# Nanobody substitutions against an adenine-specific methyltransferase

Target, adenine-specific methyltransferase (possibly a single domain): MTPLKRARTARKWTLADVAARLAQLGDSIDSGNLSRVERGVQRASTTLAEKLSRVFDGEITEIHILYPERFTGASEAA

Starting nanobody, numbered sequentially along the chain: QVQLVESGGGLVQAEGSLRLSCLVSGDASNYLVIGWYRQAPGKQREFVARILFYGLIQYADSVRGRFTISKDNSKKTLYLQMGSLQPEDTAVYYCRLVDLNIYWGQGTQVTVSS

Nothing here is measured experimentally: all structures and binding effects are computed predictions.

1. Suppose someone swaps Val33→Pro + Asp99→Thr into the starting nanobody. Would that be an upgrade for binding? No, it is a predicted downgrade. The mutant stiffens CDR1 and removes a charge from CDR3, but neither it nor the starting design docks convincingly, so contacts cannot explain the result. The starting sequence remains the working design.

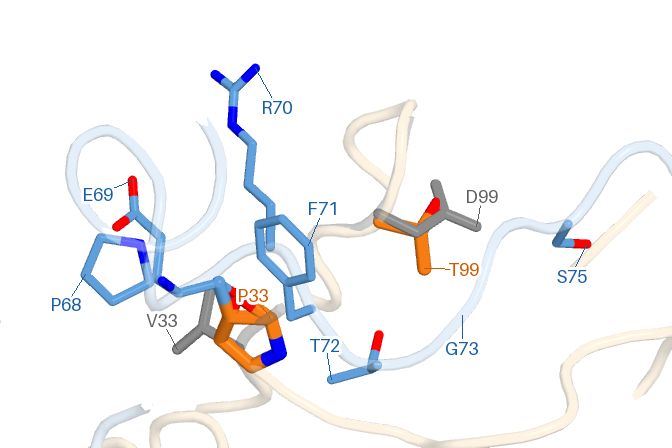
Val33→Pro + Asp99→Thr near target Arg70 and Phe71, with the old binder overlaid on the new pose (old side chains gray, new ones orange, target residues blue). Dashes in these pictures mark polar contacts in a single prediction; the discussion ignores those that don't recur across predictions.

2. What happens to affinity when Leu32→Ile + Arg50→Lys is introduced? Predicted affinity falls. Both substitutions are conservative, keeping a hydrophobic residue in CDR1 and a positive charge in CDR2. With no reliable pose before or after, the cause is unclear, and both are dropped.

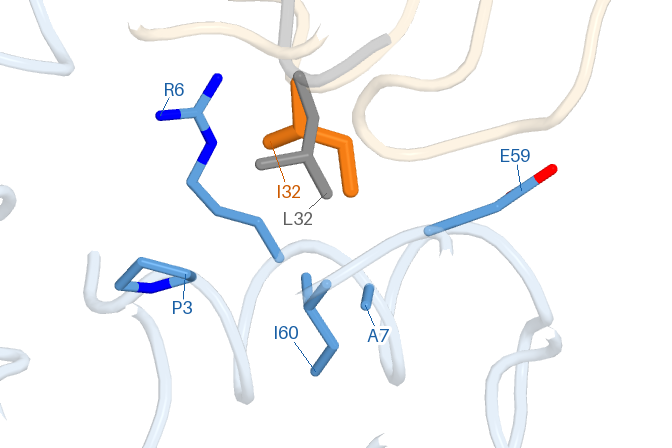
Leu32→Ile with target Pro3, Arg6, Ala7 and Ile60.

3. Gain, loss or no change from Tyr31→Asp + Val33→Thr? The prediction is a loss. CDR1 becomes more polar, trading an aromatic ring for an acid and a methyl group for a hydroxyl. Its placement on the target is still uncertain, and the working design is unchanged.

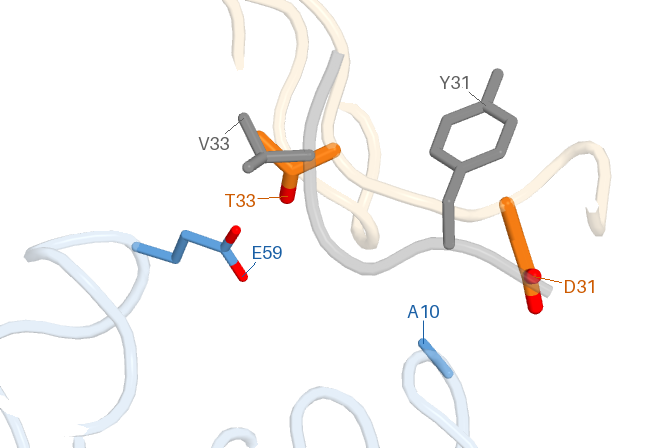
Tyr31→Asp + Val33→Thr near target Ala10 and Glu59, with the old binder overlaid on the new pose.

4. Is the Leu52→His + Arg96→Asn mutant likely to gain or lose affinity? It is likely to lose affinity. CDR2 takes a polar ring in place of a hydrophobic chain, and CDR3 gives up a positive charge. There are no dependable contacts to compare, and neither substitution is kept.

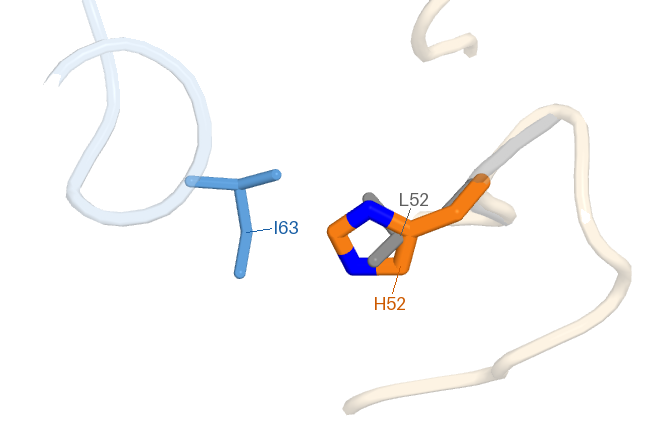
Leu52→His near target Ile63, with the old binder overlaid on the new pose.

5. Relative to the working design, would Arg50→Asn + Arg96→Asp be expected to raise or lower binding? Lower it, most likely. The mutant neutralizes a positive charge in CDR2 and reverses one in CDR3. Docking is again too uncertain to supply a reason, so both arginines stay.

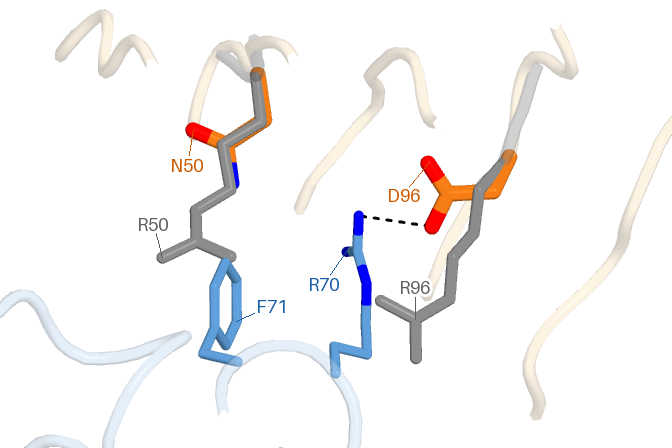
Arg50→Asn + Arg96→Asp near target Arg70 and Phe71, with the old binder overlaid on the new pose.

6. Suppose Tyr31→Phe + Tyr54→Gly goes in. Would binding improve? Yes, this is a large predicted upgrade, and a well-defined pose appears. In CDR1, the Phe31 backbone hydrogen-bonds to target Arg6, while Gly54 in CDR2 just grazes target Phe71. Removing a bulky ring may let CDR2 settle against the target, although the two substitutions cannot be credited separately. This mutant becomes the working design.

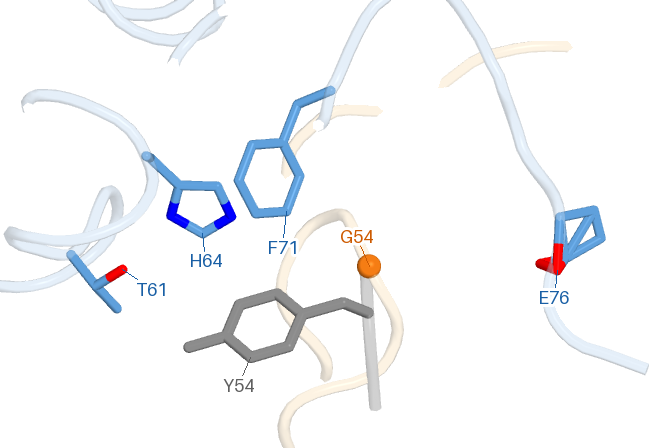
Tyr54→Gly with target Thr61, His64 and Phe71.

7. How does affinity respond to Val33→Asp + Val98→His? It is predicted to fall sharply, and the pose becomes unreliable. In the working design, Val33 rests against target Glu59, and Val98 in CDR3 brushes target Ala10 and Glu59. Aspartate would plausibly repel that glutamate, and histidine may fit poorly beside it. Both valines stay.

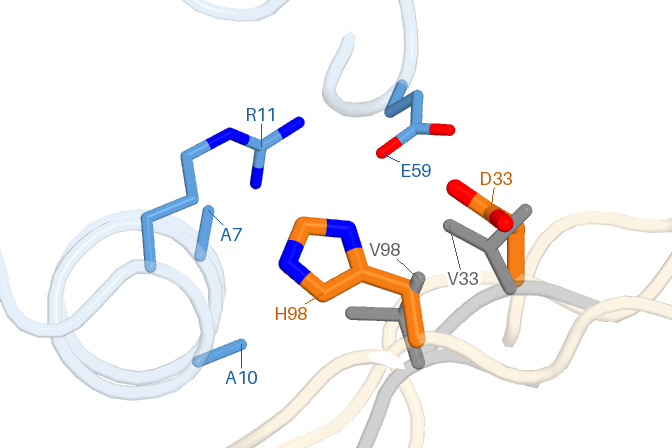
Val33→Asp + Val98→His overlaid on the earlier pose, with target Ala10, Arg11 and Glu59.

8. Does Leu32→His + Leu52→Pro bring a gain, a loss or no change? A large loss is predicted, with no convincing pose left. Leu32 normally nestles among target Pro3, Arg6, Ala7 and Ile60, and Leu52 lies against target Glu59 and His64. A polar ring probably suits the first, largely nonpolar patch poorly, while proline may distort CDR2. The mutant is set aside.

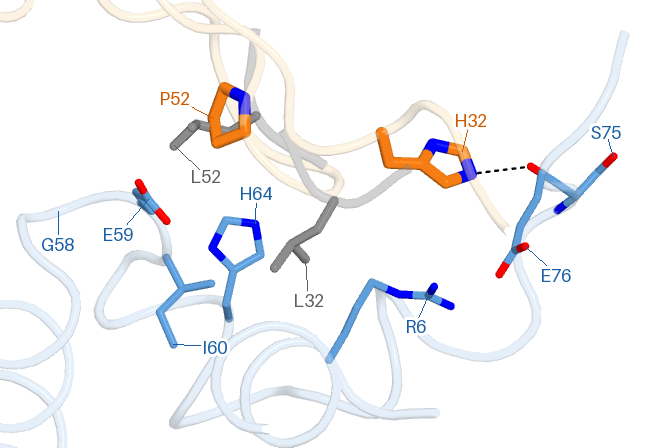
Leu32→His + Leu52→Pro with target Arg6, Glu59, Ile60 and His64.

9. Should the Leu52→Ser + Gln58→Lys mutant gain or lose affinity? It is likely to lose a great deal, and it no longer docks reliably. Serine seems too small to replace the packing of Leu52 against target Glu59 and His64. Gln58, also in CDR2, only skims target Gly58, which gives little clue to the effect of lysine. Neither substitution is kept.

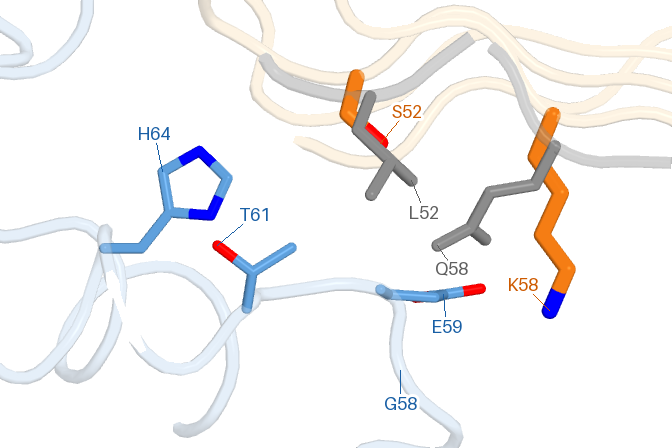
Leu52→Ser + Gln58→Lys with target Gly58, Glu59, Thr61 and His64.

10. Would Phe53→Leu + Asn101→Gly be expected to raise or lower binding? Raise it, most likely. In CDR2, Leu53 preserves the phenylalanine's packing on target Pro3 and Phe71 and its backbone hydrogen bond to target His64. It also leans on His64 in place of target Gly73 and Ala74. In CDR3, Gly101 gives up a hydrogen bond to target Lys12 and lightly touches target Ala10. A snugger leucine or a more flexible loop could explain the gain. Both enter the working design.

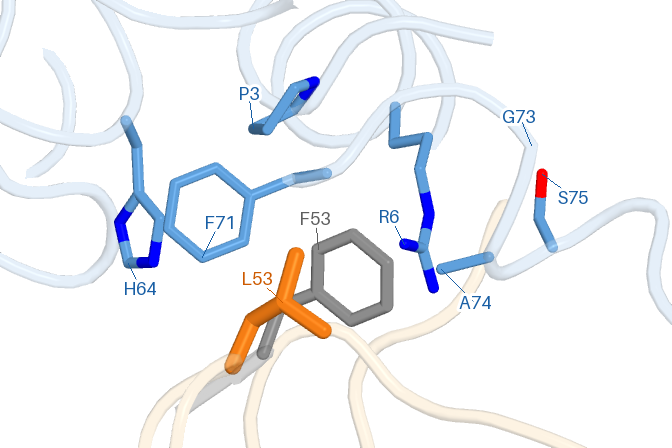
Phe53→Leu with target Pro3, His64, Phe71, Gly73 and Ala74.

11. Suppose someone swaps in Leu52→Met + Val98→Arg. Is that an upgrade? No, the prediction is a steep downgrade, with the pose in doubt. Leu52 packs against target Glu59, and Val98 sits at the edge of target Ala10 and Glu59. Methionine stays hydrophobic and arginine could in principle pair with the glutamate, so the problem may be shape, as both are longer than the residues they replace. The working design stands.

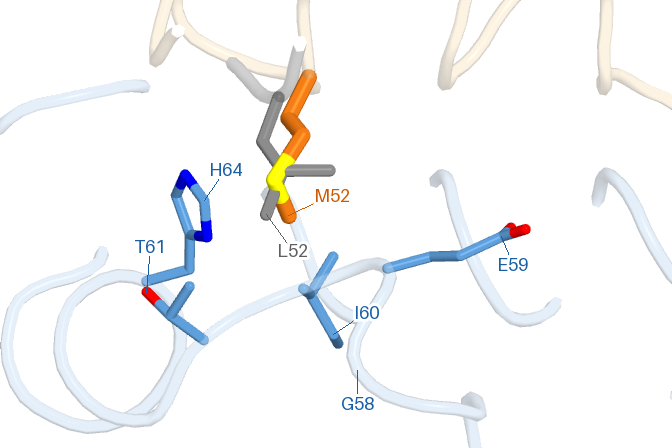
Leu52→Met with target Glu59, Ile60 and His64.

12. What happens to affinity with Val33→Arg + Arg96→Tyr? Computed affinity drops steeply, and no dependable pose remains. Arg96 forms a salt bridge with target Glu59, despite lying near the like charge of target Arg11, and tyrosine cannot supply that pairing. An arginine at binder position 33 evidently does not compensate, perhaps being too large for the spot where valine meets Glu59. Both are discarded.

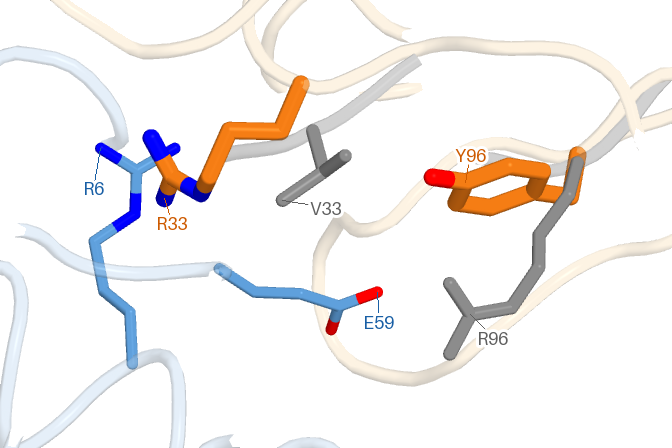
Val33→Arg + Arg96→Tyr overlaid on the earlier pose, with target Arg6 and Glu59.

13. Gain, loss or no change from Phe31→Tyr + Gln58→Arg? A loss is predicted. Restoring tyrosine reduces the backbone hydrogen bond with target Arg6 to a glancing contact, possibly because the added hydroxyl nudges CDR1. The binder's Arg58 brushes target Thr61 instead of target Gly58 and finds no salt bridge. Phe31 and Gln58 are retained.

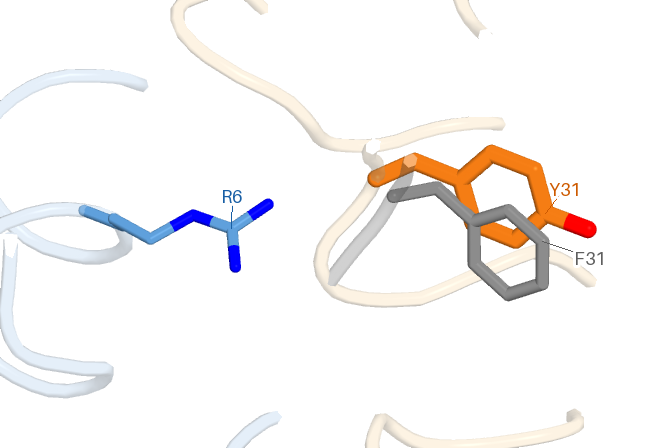
Phe31→Tyr with target Arg6.

14. Is Phe31→Trp + Arg96→Tyr likely to gain or lose affinity? It is likely to lose heavily. Trp31 makes only slight contact with target Arg6, without the backbone hydrogen bond, and Tyr96 offers target Glu59 a neutral hydrogen bond in place of a salt bridge. The pose shifts, and binder Asp99 loses its salt bridge to Arg6. Both Tyr96 mutants fare badly, suggesting that the arginine's charge matters. The working design is unchanged.

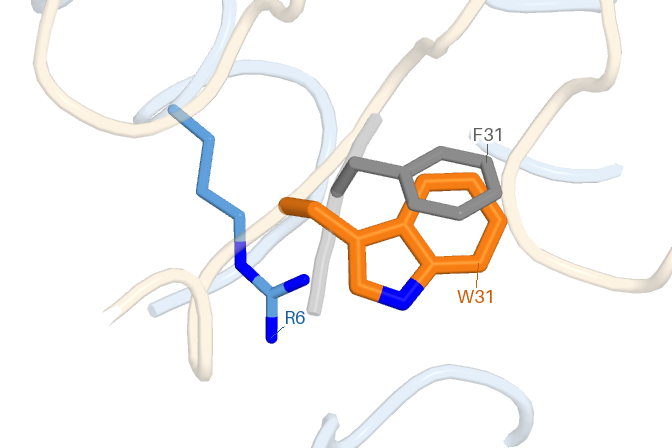
Phe31→Trp with target Arg6.

15. Compared with the working design, should Gly54→Leu + Val98→Ser raise or lower binding? It is expected to lower it greatly. Leu54 packs on target Phe71, which glycine only grazes, and Ser98 keeps valine's faint contacts with target Ala10 and Glu59. These contacts do not explain the drop. CDR2 may need glycine's backbone freedom, or valine may help shape CDR3. Neither substitution is adopted.

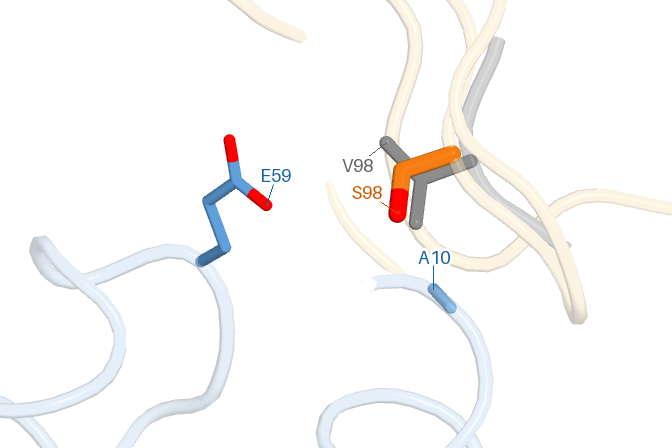
Val98→Ser with target Ala10 and Glu59.

16. Suppose Val33→Ser + Asp99→Leu is swapped in. Would that be an upgrade? Yes, a predicted upgrade. Ser33 keeps valine's packing on target Glu59 and adds a hydrogen bond, a natural match between hydroxyl and carboxylate. Leu99 gives up the salt bridge to target Arg6 and scarcely reaches it. Elsewhere, the binder's Asn30 backbone bonds to Arg6, its Leu52 packs on target His64, and its Gln58 bonds to the backbone of target Gly58, while its Leu100 leaves target Met1, Arg6 and Thr9. The new polar contacts may outweigh those losses. Both substitutions join the working design.

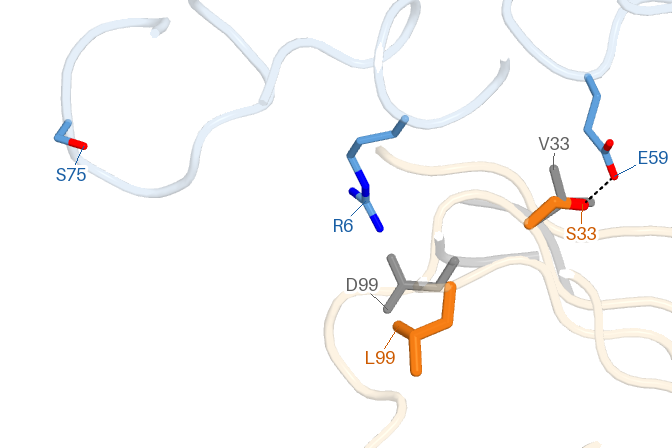
Val33→Ser + Asp99→Leu with target Arg6 and Glu59.

17. What does Asn30→Gln + Ile102→Asp do to affinity? Predicted affinity falls a long way. Gln30 in CDR1 preserves the backbone hydrogen bond to target Arg6. In CDR3, Ile102 packs against target Ala10 and Arg11, whereas aspartate makes no lasting contact despite its complementary charge. Lost nonpolar packing is the likelier cause, though it is not tested alone. The mutant is dropped.

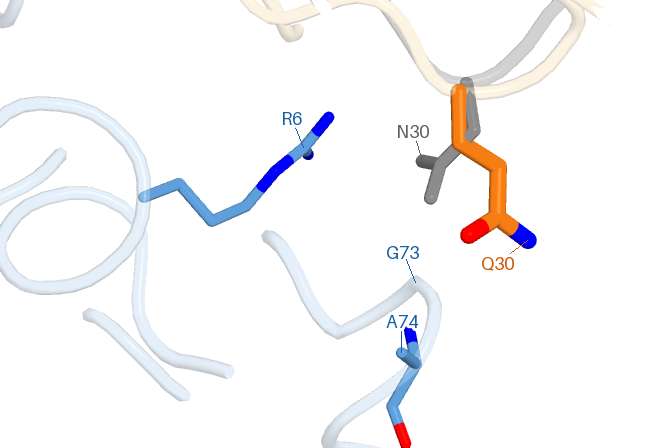
Asn30→Gln with target Arg6, Gly73 and Ala74.

18. Is Gly54→Arg + Gly101→Pro a gain, a loss or no change? It is a large predicted loss. Arg54 goes beyond glycine's light touch, packing on target Phe71 and hydrogen-bonding to the backbones of target Arg70 and Ser75. Pro101 still just brushes target Ala10, and binder Leu100 gains packing on target Met1, Thr9 and Ala10. However, binder Leu52 loses its packing on target His64, and binder Leu53 loses its backbone bond to that histidine. The added contacts may come at the cost of seating CDR2 properly. Both glycines stay.

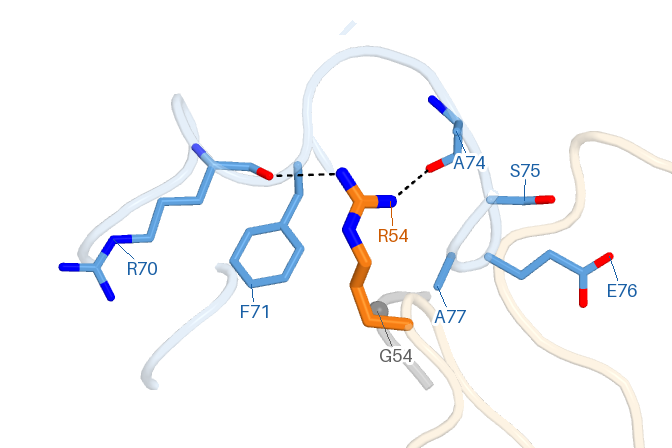
Gly54→Arg with target Arg70, Phe71 and Ser75.

The best design overall is mutant 16, which carries Tyr31→Phe + Val33→Ser + Phe53→Leu + Tyr54→Gly + Asp99→Leu + Asn101→Gly. It has a confidently modelled interface and is predicted to bind far better than the start.

Final nanobody: QVQLVESGGGLVQAEGSLRLSCLVSGDASNFLSIGWYRQAPGKQREFVARILLGGLIQYADSVRGRFTISKDNSKKTLYLQMGSLQPEDTAVYYCRLVLLGIYWGQGTQVTVSS

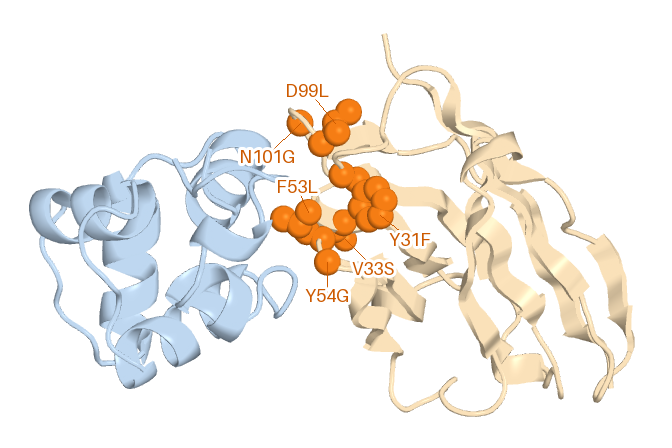
The whole final complex, with the target pale blue, the binder pale orange and side chains that differ from the start as orange spheres.

The predictions favor a binder that surrounds Glu59, in a target loop, with polar partners: salt bridges from Arg50 and Arg96 and a hydrogen bond from the small Ser33. Binder Arg50 and Gln58 also bond to that loop's backbone, at target Asp57 and Gly58 respectively.

Around this center, the models favor aliphatic side chains against the target's helices. Binder Leu32 meets target Pro3, Arg6, Ala7 and Ile60; Leu52 meets target Glu59 and His64; Leu53 meets target Pro3 and Phe71; and Ile102 meets target Ala10 and Arg11. Backbone hydrogen bonds from binder Asn30 to target Arg6 and from binder Leu53 to target His64 complete the fit.

Because substitutions come in pairs, individual preferences remain inferences. The predictions favor keeping Phe31, Gly54, Val98 and Gly101 in the binder, even though they contact the target little. They argue against charged residues at binder position 33, replacing Leu52 or Arg96, and putting polar groups in place of Leu32 or Ile102. Extra contacts are no guarantee of improvement: both mutants with a larger residue at binder position 54 touch the target more there, yet are predicted to bind much more weakly.